User: My target is an ArnR1-like winged helix-turn-helix domain-containing protein from the TACK group: MPVLRTLLGAHFRILKRLEKAGEDGVVASELIPSREARELVLGMLSSDGLIKRRKKFRGERVFITKKGLILLKSMGEEIVS

My starting design is an antibody Fv: VH: QVQLVQSGAEVKKPGASVKVSCKASGYTFDDYFIHWVRQAPGQGLEWMGYINPFTGATKYNEKFRGKATMTSDTSASTAYMELSSLRSDDTAVYYCARKEGGNPPFAYWGQGTTVTVSS VL: DIVMTQSPSTLSASVGDRVTITCKASQDIDEFLAWYQQKPGKAPKLLISDASSLQSGVPSRFSGSGSGTEFTLTISSLQPDDFATYFCQQYPRSPYTFGQGTKLEIK

Folding the sequences together gives this model.
Amino acid sequence: MPVLRTLLGAHFRILKRLEKAGEDGVVASELIPSREARELVLGMLSSDGLIKRRKKFRGERVFITKKGLILLKSMGEEIVS
Amino acid sequence: QVQLVQSGAEVKKPGASVKVSCKASGYTFDDYFIHWVRQAPGQGLEWMGYINPFTGATKYNEKFRGKATMTSDTSASTAYMELSSLRSDDTAVYYCARKEGGNPPFAYWGQGTTVTVSS
Amino acid sequence: DIVMTQSPSTLSASVGDRVTITCKASQDIDEFLAWYQQKPGKAPKLLISDASSLQSGVPSRFSGSGSGTEFTLTISSLQPDDFATYFCQQYPRSPYTFGQGTKLEIK
């Protein structure tokens, strides 16, 4: 199975969960339990401007950006067609 | 320079409604959530809820669900909070506030709107 | 809901004093705690975010510390401008709750 297709599916579910969380955000380890997968996926989403990461010494909290919300809207419209 | 300017003080009778406005300037209005916080006379601060002006999505502190209705108008760069079925214990100063990005605390506050409910 | 409990409720002190205000959270909030100063008739002013990060333009005599459930605000040498009410606030989880406040009065 292509890794890119798997990451795209995980990206959609992650962004949807962050959308629901609103200003609370989500603890990164609760979002993606595997440390290796977490750093890969959140790094990609952050570099694309879809999320914002707030790192502290005890953990990290993640939030969706406006750009991320725009992407979710376009993906949701495509899926619902 | 970020500014939040609220509507003026209101005096209302029990059972009436009031709509407080919060006009934003100095930034792109629908990039940030607008929160509402109340402070009863001589008391602490209570978070009431927020609106995301981009999506229209709201979240309410359950204490204020059914009491407060939050809306926004992006073309006017203005957020609104309507309080219904006013009671004397709704007498308070009501603030709008904005965070400084993702999860920072409230860095920007309106000047407050005093709502007085008396018979 | 996360309950924030401040102590003391009122503090009398003199110019030049070192004062400490404590805030306890009912649940672990990591470092996601803010301190505000409020003067009568004014909106709260953010002093400290993320437990210890001083906001731009806030005097260095203000400092914050703590993590998890216990936090402190310290003013190392009180100035006349520091007499106000101080609130802590948690922000990792809505409802975003505030402490009941600490009124700092001149002795």
């Amino acid at each position: 199975m292509p890794v890119l297709r798997t990451l795209l599916g995980a990206h959609f579910r992650i962004l949807k969960r962050l959308e629901k969380a609103g200003e609370d955000g989500v603890v990164a380890s609760e979002l993606i339990p595997s440390r290796e997968a977490r750093e890969l996926v959140l790094g990609m989403l952050s570099s694309d401007g879809l999320i914002k990461r707030r790192k502290k010494f005890r953990g990290e909290r993640v939030f969706i950006t406006k750009k991320g919300l725009i992407l979710l809207k376009s993906m949701g419209e495509e899926i619902v067609s | 320079q970020v500014q939040l300017v609220q509507s003026g003080a209101e005096v209302k009778k029990p059972g009436a409604s009031v709509k407080v406005s919060c006009k934003a300037s100095g930034y792109t209005f629908d990039d940030y959530f607008i929160h509402w916080v109340r402070q009863a006379p001589g008391q602490g601060l209570e978070w009431m809820g927020y609106i995301n002006p981009f999506t229209g999505a709201t979240k309410y502190n359950e204490k204020f669900r059914g009491k407060a209705t939050m809306t926004s108008d992006t073309s006017a760069s203005t957020a609104y909070m309507e309080l219904s079925s006013l009671r004397s214990d709704d007498t308070a100063v009501y603030y709008c506030a904005r965070k400084e990005g993702g999860n920072p605390p409230f860095a920007y506050w309106g000047q407050g709107t005093t709502v007085t409910v008396s018979s | 809901d996360i309950v924030m409990t401040q102590s003391p409720s009122t503090l009398s002190a003199s110019v030049g004093d070192r004062v400490t205000i404590t805030c306890k959270a009912s649940q672990d909030i990591d470092e996601f705690l803010a301190w505000y100063q409020q003067k009568p008739g004014k909106a709260p002013k953010l002093l400290i975010s993320d437990a210890s990060s001083l906001q731009s333009g806030v005097p260095s005599r203000f400092s914050g510390s703590g993590s998890g459930t216990e936090f402190t605000l310290t003013i190392s040498s009180l100035q006349p401008d520091d007499f106000a009410t101080y609130f802590c606030q948690q922000y990792p989880r809505s409802p975003y709750t505030f402490g009941q406040g600490t009124k700092l009065e001149i002795k």

How does it sit?

Advisor: Every structure and binding outcome here is computed, not measured. Numbering runs sequentially along each chain.

On the heavy chain, Phe54 rests against the target's helical Lys66, Leu69 and Ile70, while Asp30 and Asp31 pair with Lys66. The target's Gly22–Asp24 loop meets heavy Phe33, His35, Tyr50 and Lys59, plus light Ser94 and Tyr96. Heavy Asn103 and several light-chain residues face the basic strands and loop running from target Arg54 to Phe63. This is our first working design.

User: Heavy Asn103 lies against target Arg54 and Phe63, and light Ser94 hydrogen-bonds to target Asp24. Heavy N103M + light S94V: keep or toss, binding-wise?

Advisor: Toss; predicted binding worsens greatly. The variant has no reliable placement, so contacts cannot explain the drop or assign it to either mutation.

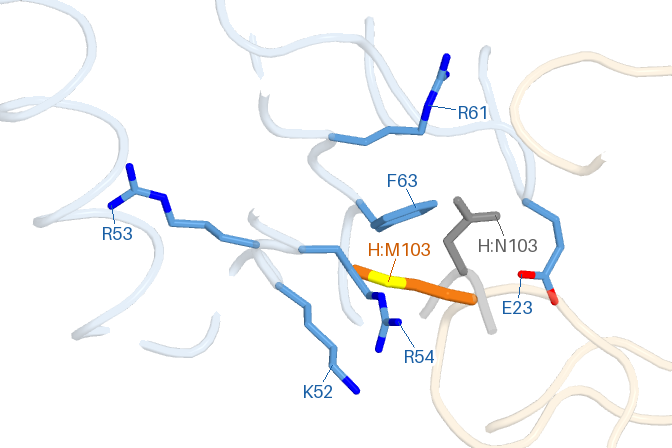
Heavy N103M, overlaid on the earlier pose near target Arg54, Arg61 and Phe63, with the old side chain gray, the new orange and the target blue. In every panel, a dashed line is a polar contact in that particular model; some don't hold up in repeat predictions, and the text doesn't count them.

User: Tell me whether light S94I alone, replacing that partner of target Asp24, gains or loses affinity.

Advisor: It loses a great deal of predicted affinity, and its pose is uncertain. Isoleucine is bulkier and lacks serine's hydroxyl, so it probably suits the carboxylate poorly.

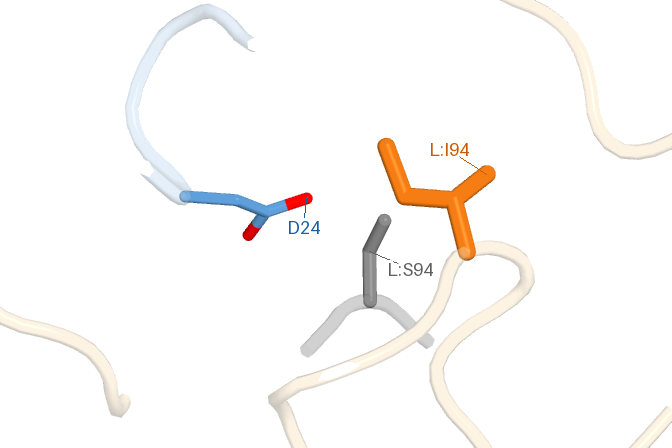
Light S94I beside target Asp24.

User: Light Asp50 forms salt bridges with target Arg54 and Lys56, while light Arg93 sits near the like-charged target Arg61. Tell me whether light D50E + R93N affects binding.

Advisor: It seems to: modelled binding weakens sharply, with no trustworthy pose. The longer glutamate may misplace its charge, but the mutations cannot be separated.

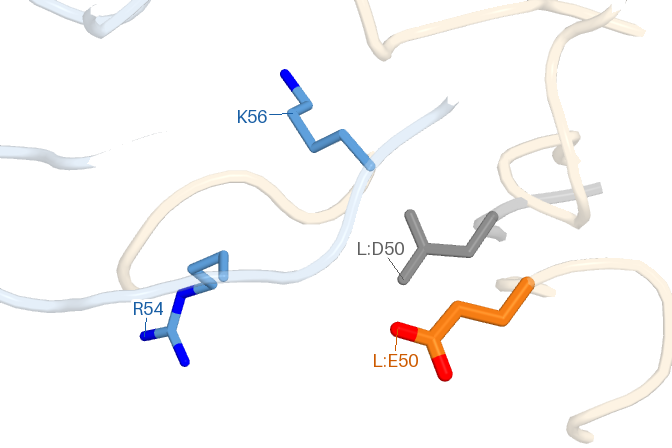
Light D50E with target Arg54 and Lys56.

User: Heavy Phe54 covers target Lys66, Leu69 and Ile70. Does heavy F54E make the binder stick better?

Advisor: No, it makes predicted binding far worse, and the docking is unresolved. A charged carboxylate is probably a poor substitute for an aromatic ring on this largely hydrophobic patch.

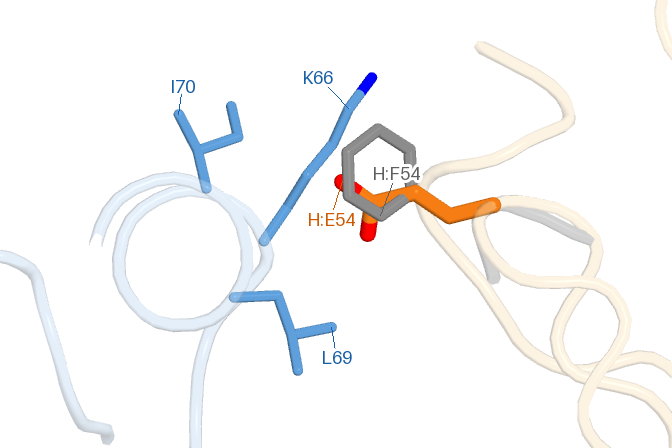
Heavy F54E, overlaid on the earlier pose by target Lys66, Leu69 and Ile70.

User: Heavy Asp30 pairs with target Lys66, and heavy Asn103 meets target Arg54 and Phe63. Heavy D30T + N103G: keep or toss?

Advisor: Either. Computed binding is about the same, so the working design stays. Thr30 hydrogen-bonds to Lys66, Gly103 only grazes Arg54, and light Asp30 loses its salt bridge to target Arg58. Neither replaced side chain appears essential.

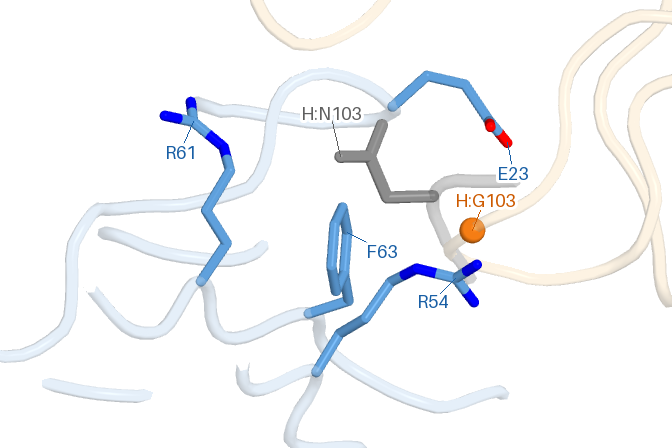
Heavy N103G near target Arg54, Arg61 and Phe63.

User: Heavy Pro104 skims target Arg54, and light Pro92 skims target Asp24 and Arg61. Does heavy P104S + light P92Y gain or lose affinity?

Advisor: It gains predicted affinity and becomes the working design. Ser104 still hardly reaches Arg54, but Tyr92 lies against Arg61 and hydrogen-bonds to it through its own backbone. Light Asp28 and Asp30 add contacts with target Arg58, and light Glu31 pairs with target Lys56, though some heavy-chain packing on target Glu23 and Arg54 goes. Aromatic rings suit arginine, which may explain the gain, but neither mutation is isolated.

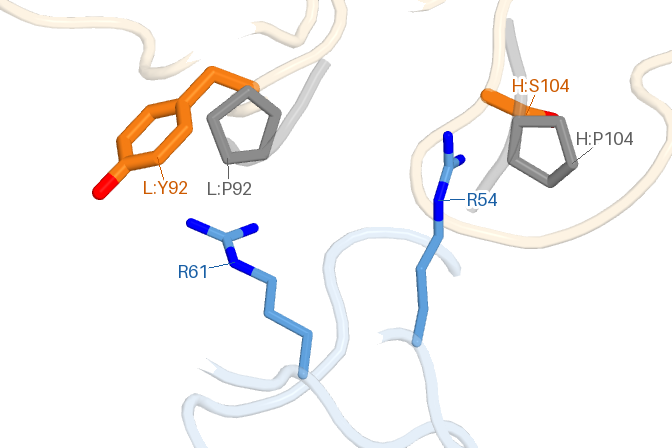
Light P92Y and heavy P104S with target Arg54 and Arg61.

User: Heavy Thr55 brushes target Leu69, and light Tyr96 hydrogen-bonds to target Asp24. Does heavy T55S + light Y96F affect binding?

Advisor: It doesn't appear to in the prediction, so neither is adopted. Ser55 has no lasting contact and Phe96 loses the hydrogen bond. Heavy Tyr50 gains packing and a hydrogen bond at target Glu23, perhaps compensating.

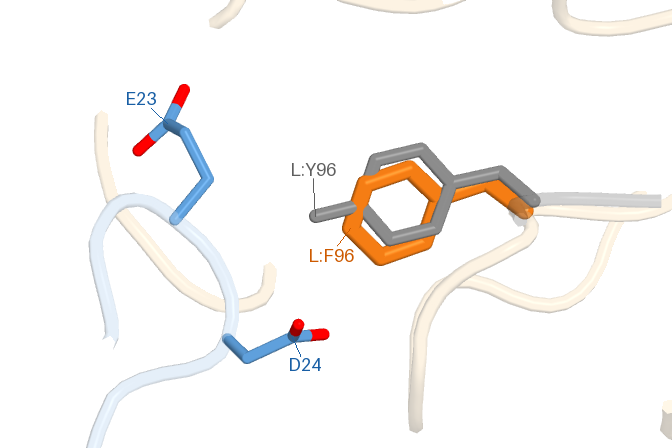
Light Y96F beside target Glu23 and Asp24.

User: Light Asp28 pairs with target Arg58, and light Ser94 bonds to target Asp24. Does light D28W + S94N make it stick better?

Advisor: No, it makes computed binding worse. Both new residues scarcely reach those partners. Despite some new contacts elsewhere, salt bridges also vanish between heavy Lys59 and target Asp24, and between light Glu31 and target Lys56. The thinner polar network is a plausible cause.

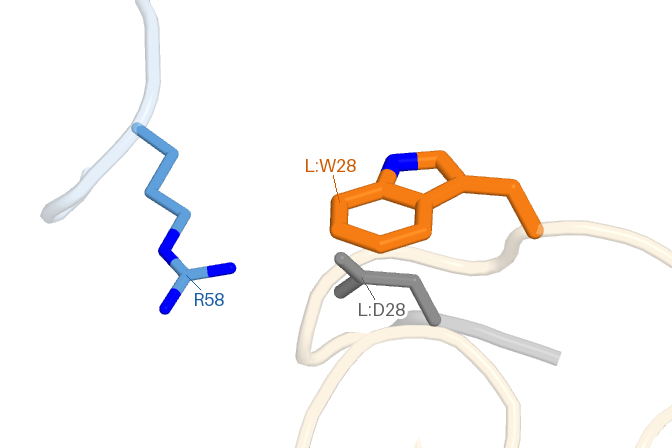
Light D28W beside target Arg58.

User: Heavy His35 hydrogen-bonds to target Glu23, while heavy Gly102 grazes target Glu23, Arg54 and Phe63. Heavy H35R + G102W: keep or toss?

Advisor: Toss; predicted binding worsens. Arg35 forms a salt bridge with Glu23, and Trp102 covers target Lys52, Phe63 and Thr65, its backbone bonding to Arg54. These added contacts don't explain the loss, though either large residue might crowd the site.

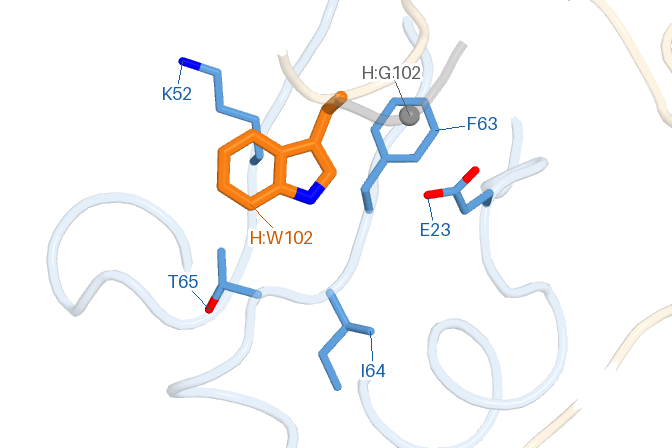
Heavy G102W with target Lys52, Phe63 and Thr65.

User: Does heavy G102V alone, at that same loosely contacting glycine, gain or lose affinity?

Advisor: It gains modelled affinity and joins the working design. Val102 nestles against target Lys52 and Phe63, its backbone bonding to target Arg54, while heavy His35 and Tyr50 add contacts with target Glu23. A compact hydrophobic side chain probably fills space that glycine leaves empty.

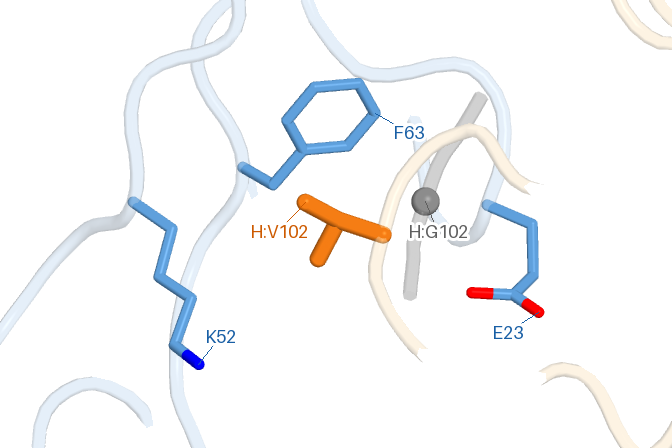
Heavy G102V with target Glu23, Lys52 and Phe63.

User: Heavy Thr28 skims target Lys66. Light Glu31 pairs with target Lys56 and leans on target Phe57. Does heavy T28N + light E31M affect binding?

Advisor: It seems to: predicted binding weakens. Asn28 remains peripheral, and Met31 touches Lys56 and Phe57 without a salt bridge. Neighbouring light Asp30 and Phe32 also lose contacts. Removing an acid from this basic surface may unsettle the loop, though the heavy mutation could contribute.

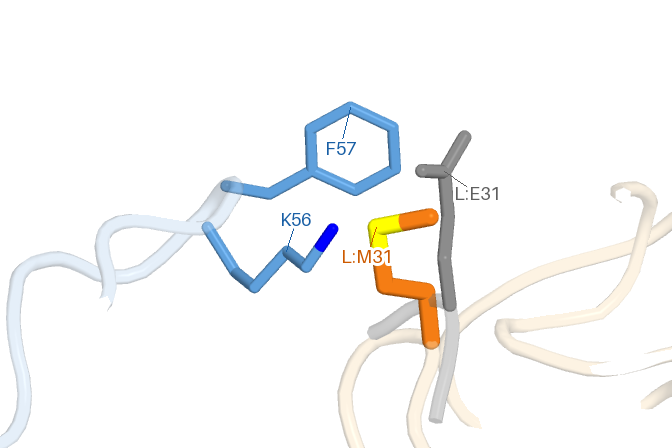
Light E31M beside target Lys56 and Phe57.

User: Heavy Phe33 covers target Gly22 and Glu23, and light Tyr92 engages target Arg58 and Arg61. Does heavy F33Y + light Y92P make it stick better?

Advisor: No, binding is expected to be worse. Tyr33 keeps the same packing, but Pro92 only brushes target Asp24 and Arg61, and light Asp30 lets go of target Phe57. Losing Tyr92 looks the likelier cause.

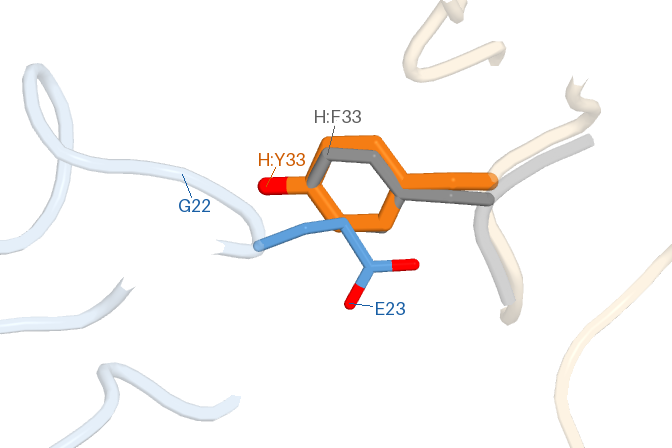
Heavy F33Y beside target Gly22 and Glu23.

User: Heavy Asn103 meets target Arg54 and Phe63, its backbone bonding to Arg54. Heavy N103L: keep or toss?

Advisor: Either. Predicted binding is essentially unaffected, and the working design stays. Leu103 retains those contacts and reaches target Arg61. That may be offset by light Phe32 leaving Arg54 and light Tyr92 losing its bond to target Arg58.

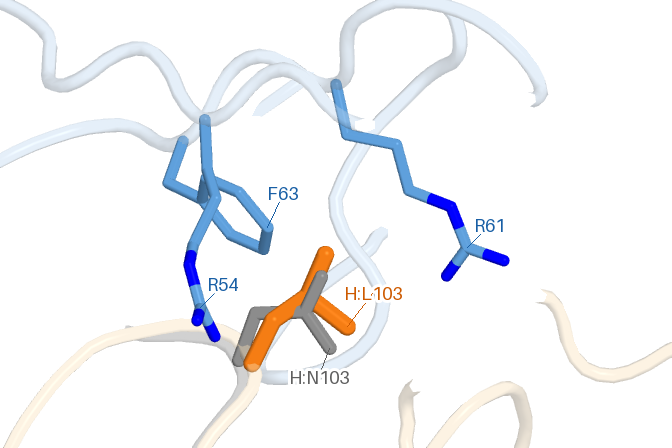
Heavy N103L with target Arg54, Arg61 and Phe63.

User: Heavy Phe33 rests on target Gly22 and Glu23, and light Asp28 pairs with target Arg58. Does heavy F33Q + light D28Q gain or lose affinity?

Advisor: It loses computed affinity by a wide margin. Gln33 keeps only Glu23, and Gln28 hardly meets Arg58. Heavy His35 loses its bond to Glu23, and light Asp30 loses contacts with target Lys56 and Phe57. Giving up both a ring and a charge probably loosens separate patches at once.

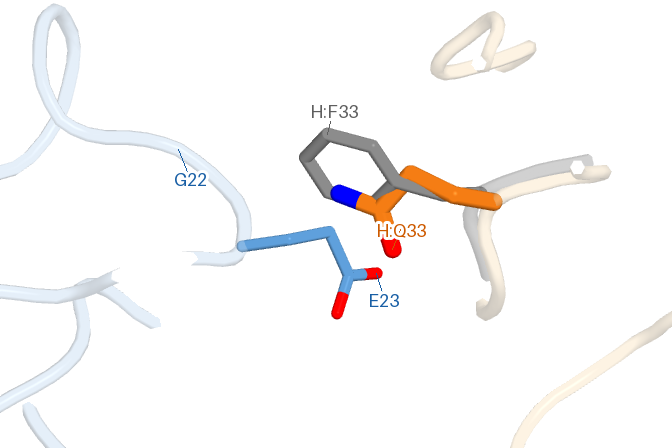
Heavy F33Q beside target Gly22 and Glu23.

User: Light Phe32 lies against target Arg54 and Lys56, and heavy Asn103 against target Arg54 and Phe63. Does heavy N103L + light F32N affect binding?

Advisor: It seems to: predicted binding improves, and both enter the working design. Asn32 hydrogen-bonds to Lys56. Leu103 contacts target Arg54, Lys56, Arg61 and Phe63, its backbone bonding to Arg54 and Lys56. Light Glu31 trades its Lys56 salt bridge for packing. Since N103L alone is neutral, F32N appears to make the difference, at least alongside leucine, perhaps by giving Lys56 a polar partner and room to approach the heavy loop.

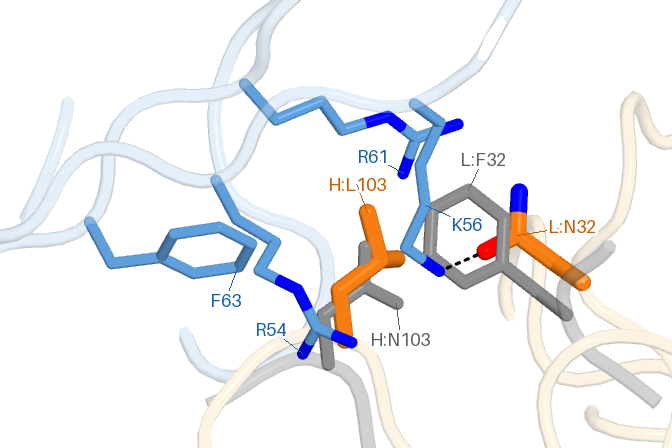
Heavy N103L and light F32N with target Arg54, Lys56, Arg61 and Phe63.

User: Heavy Asp30 pairs with target Lys66, and heavy Phe33 covers target Gly22 and Glu23. Does heavy D30T + F33Y make it stick better?

Advisor: No, modelled binding stays roughly where it is, and neither is adopted. Thr30 hydrogen-bonds to Lys66, and Tyr33 preserves the ring's packing. Both look tolerated, which further implicates light Y92P in the earlier F33Y step.

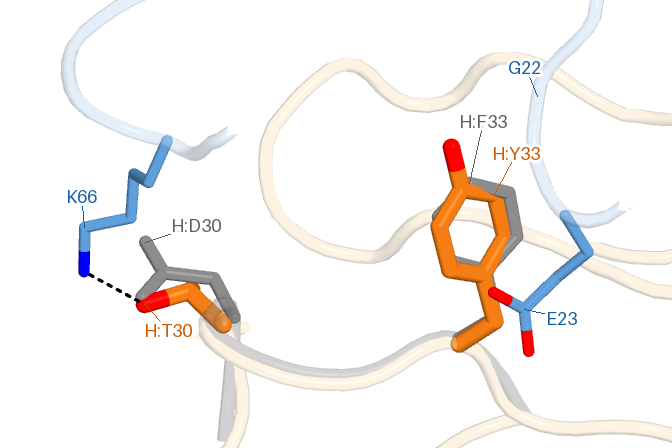
Heavy F33Y and D30T with target Gly22, Glu23 and Lys66.

User: Heavy Tyr50 presses on target Glu23 and bonds to its backbone, while light Tyr91 grazes target Lys56. Heavy Y50N + light Y91D: keep or toss?

Advisor: Toss; predicted binding worsens. Asn50 scarcely reaches Glu23, and Asp91 finds no stable target partner. Heavy Lys59 gains a bond to target Ala21, but heavy His35, heavy Val102 and light Asp30 lose contacts. Either tyrosine may help support its neighbours.

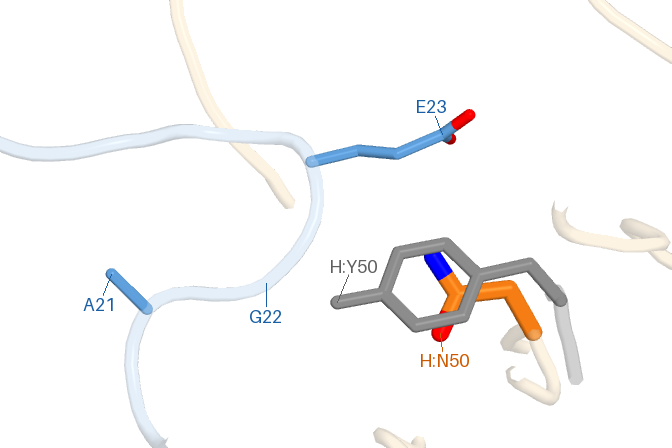
Heavy Y50N near target Ala21, Gly22 and Glu23.

User: Which design ranks best overall?

Advisor: The one carrying heavy G102V + N103L + P104S and light F32N + P92Y, predicted to bind far better than the start: VH: QVQLVQSGAEVKKPGASVKVSCKASGYTFDDYFIHWVRQAPGQGLEWMGYINPFTGATKYNEKFRGKATMTSDTSASTAYMELSSLRSDDTAVYYCARKEGVLSPFAYWGQGTTVTVSS VL: DIVMTQSPSTLSASVGDRVTITCKASQDIDENLAWYQQKPGKAPKLLISDASSLQSGVPSRFSGSGSGTEFTLTISSLQPDDFATYFCQQYYRSPYTFGQGTKLEIK

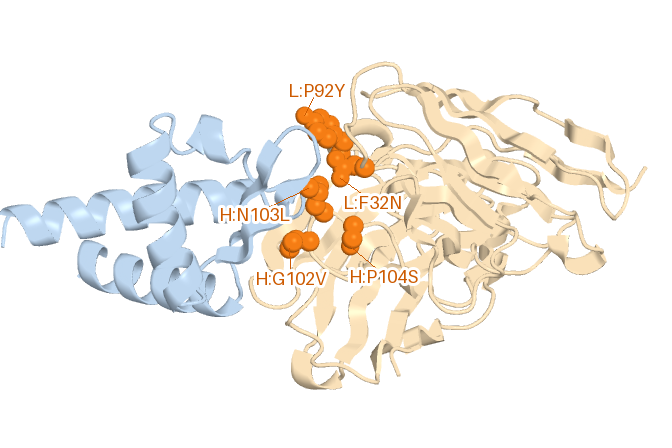
The whole final complex, target pale blue and binder pale orange, with side chains that differ from the start as orange spheres.

User: What does this target want from a binder?

Advisor: Along the target's basic Lys52–Phe63 stretch, the predictions favor compact hydrophobic packing from heavy Val102, heavy Leu103 combined with a small polar light Asn32, and an aromatic light Tyr92 against target Arg61. Acids at light 28, 30, 31 and 50 complement its charge.

At the target's Gly22–Asp24 loop, they favor aromatic rings at heavy 33 and 50, histidine at heavy 35, and a small hydrogen-bonding serine at light 94. On the target's helix, they favor hydrophobic heavy Phe54, while heavy 30 accepts aspartate or threonine.

The clearest things to avoid are an acid at heavy 54 and a bulky nonpolar residue at light 94. Paired mutations also caution, less directly, against removing or lengthening the light-chain acids, or enlarging heavy 35 and 102 together, where extra contacts come with weaker predicted binding.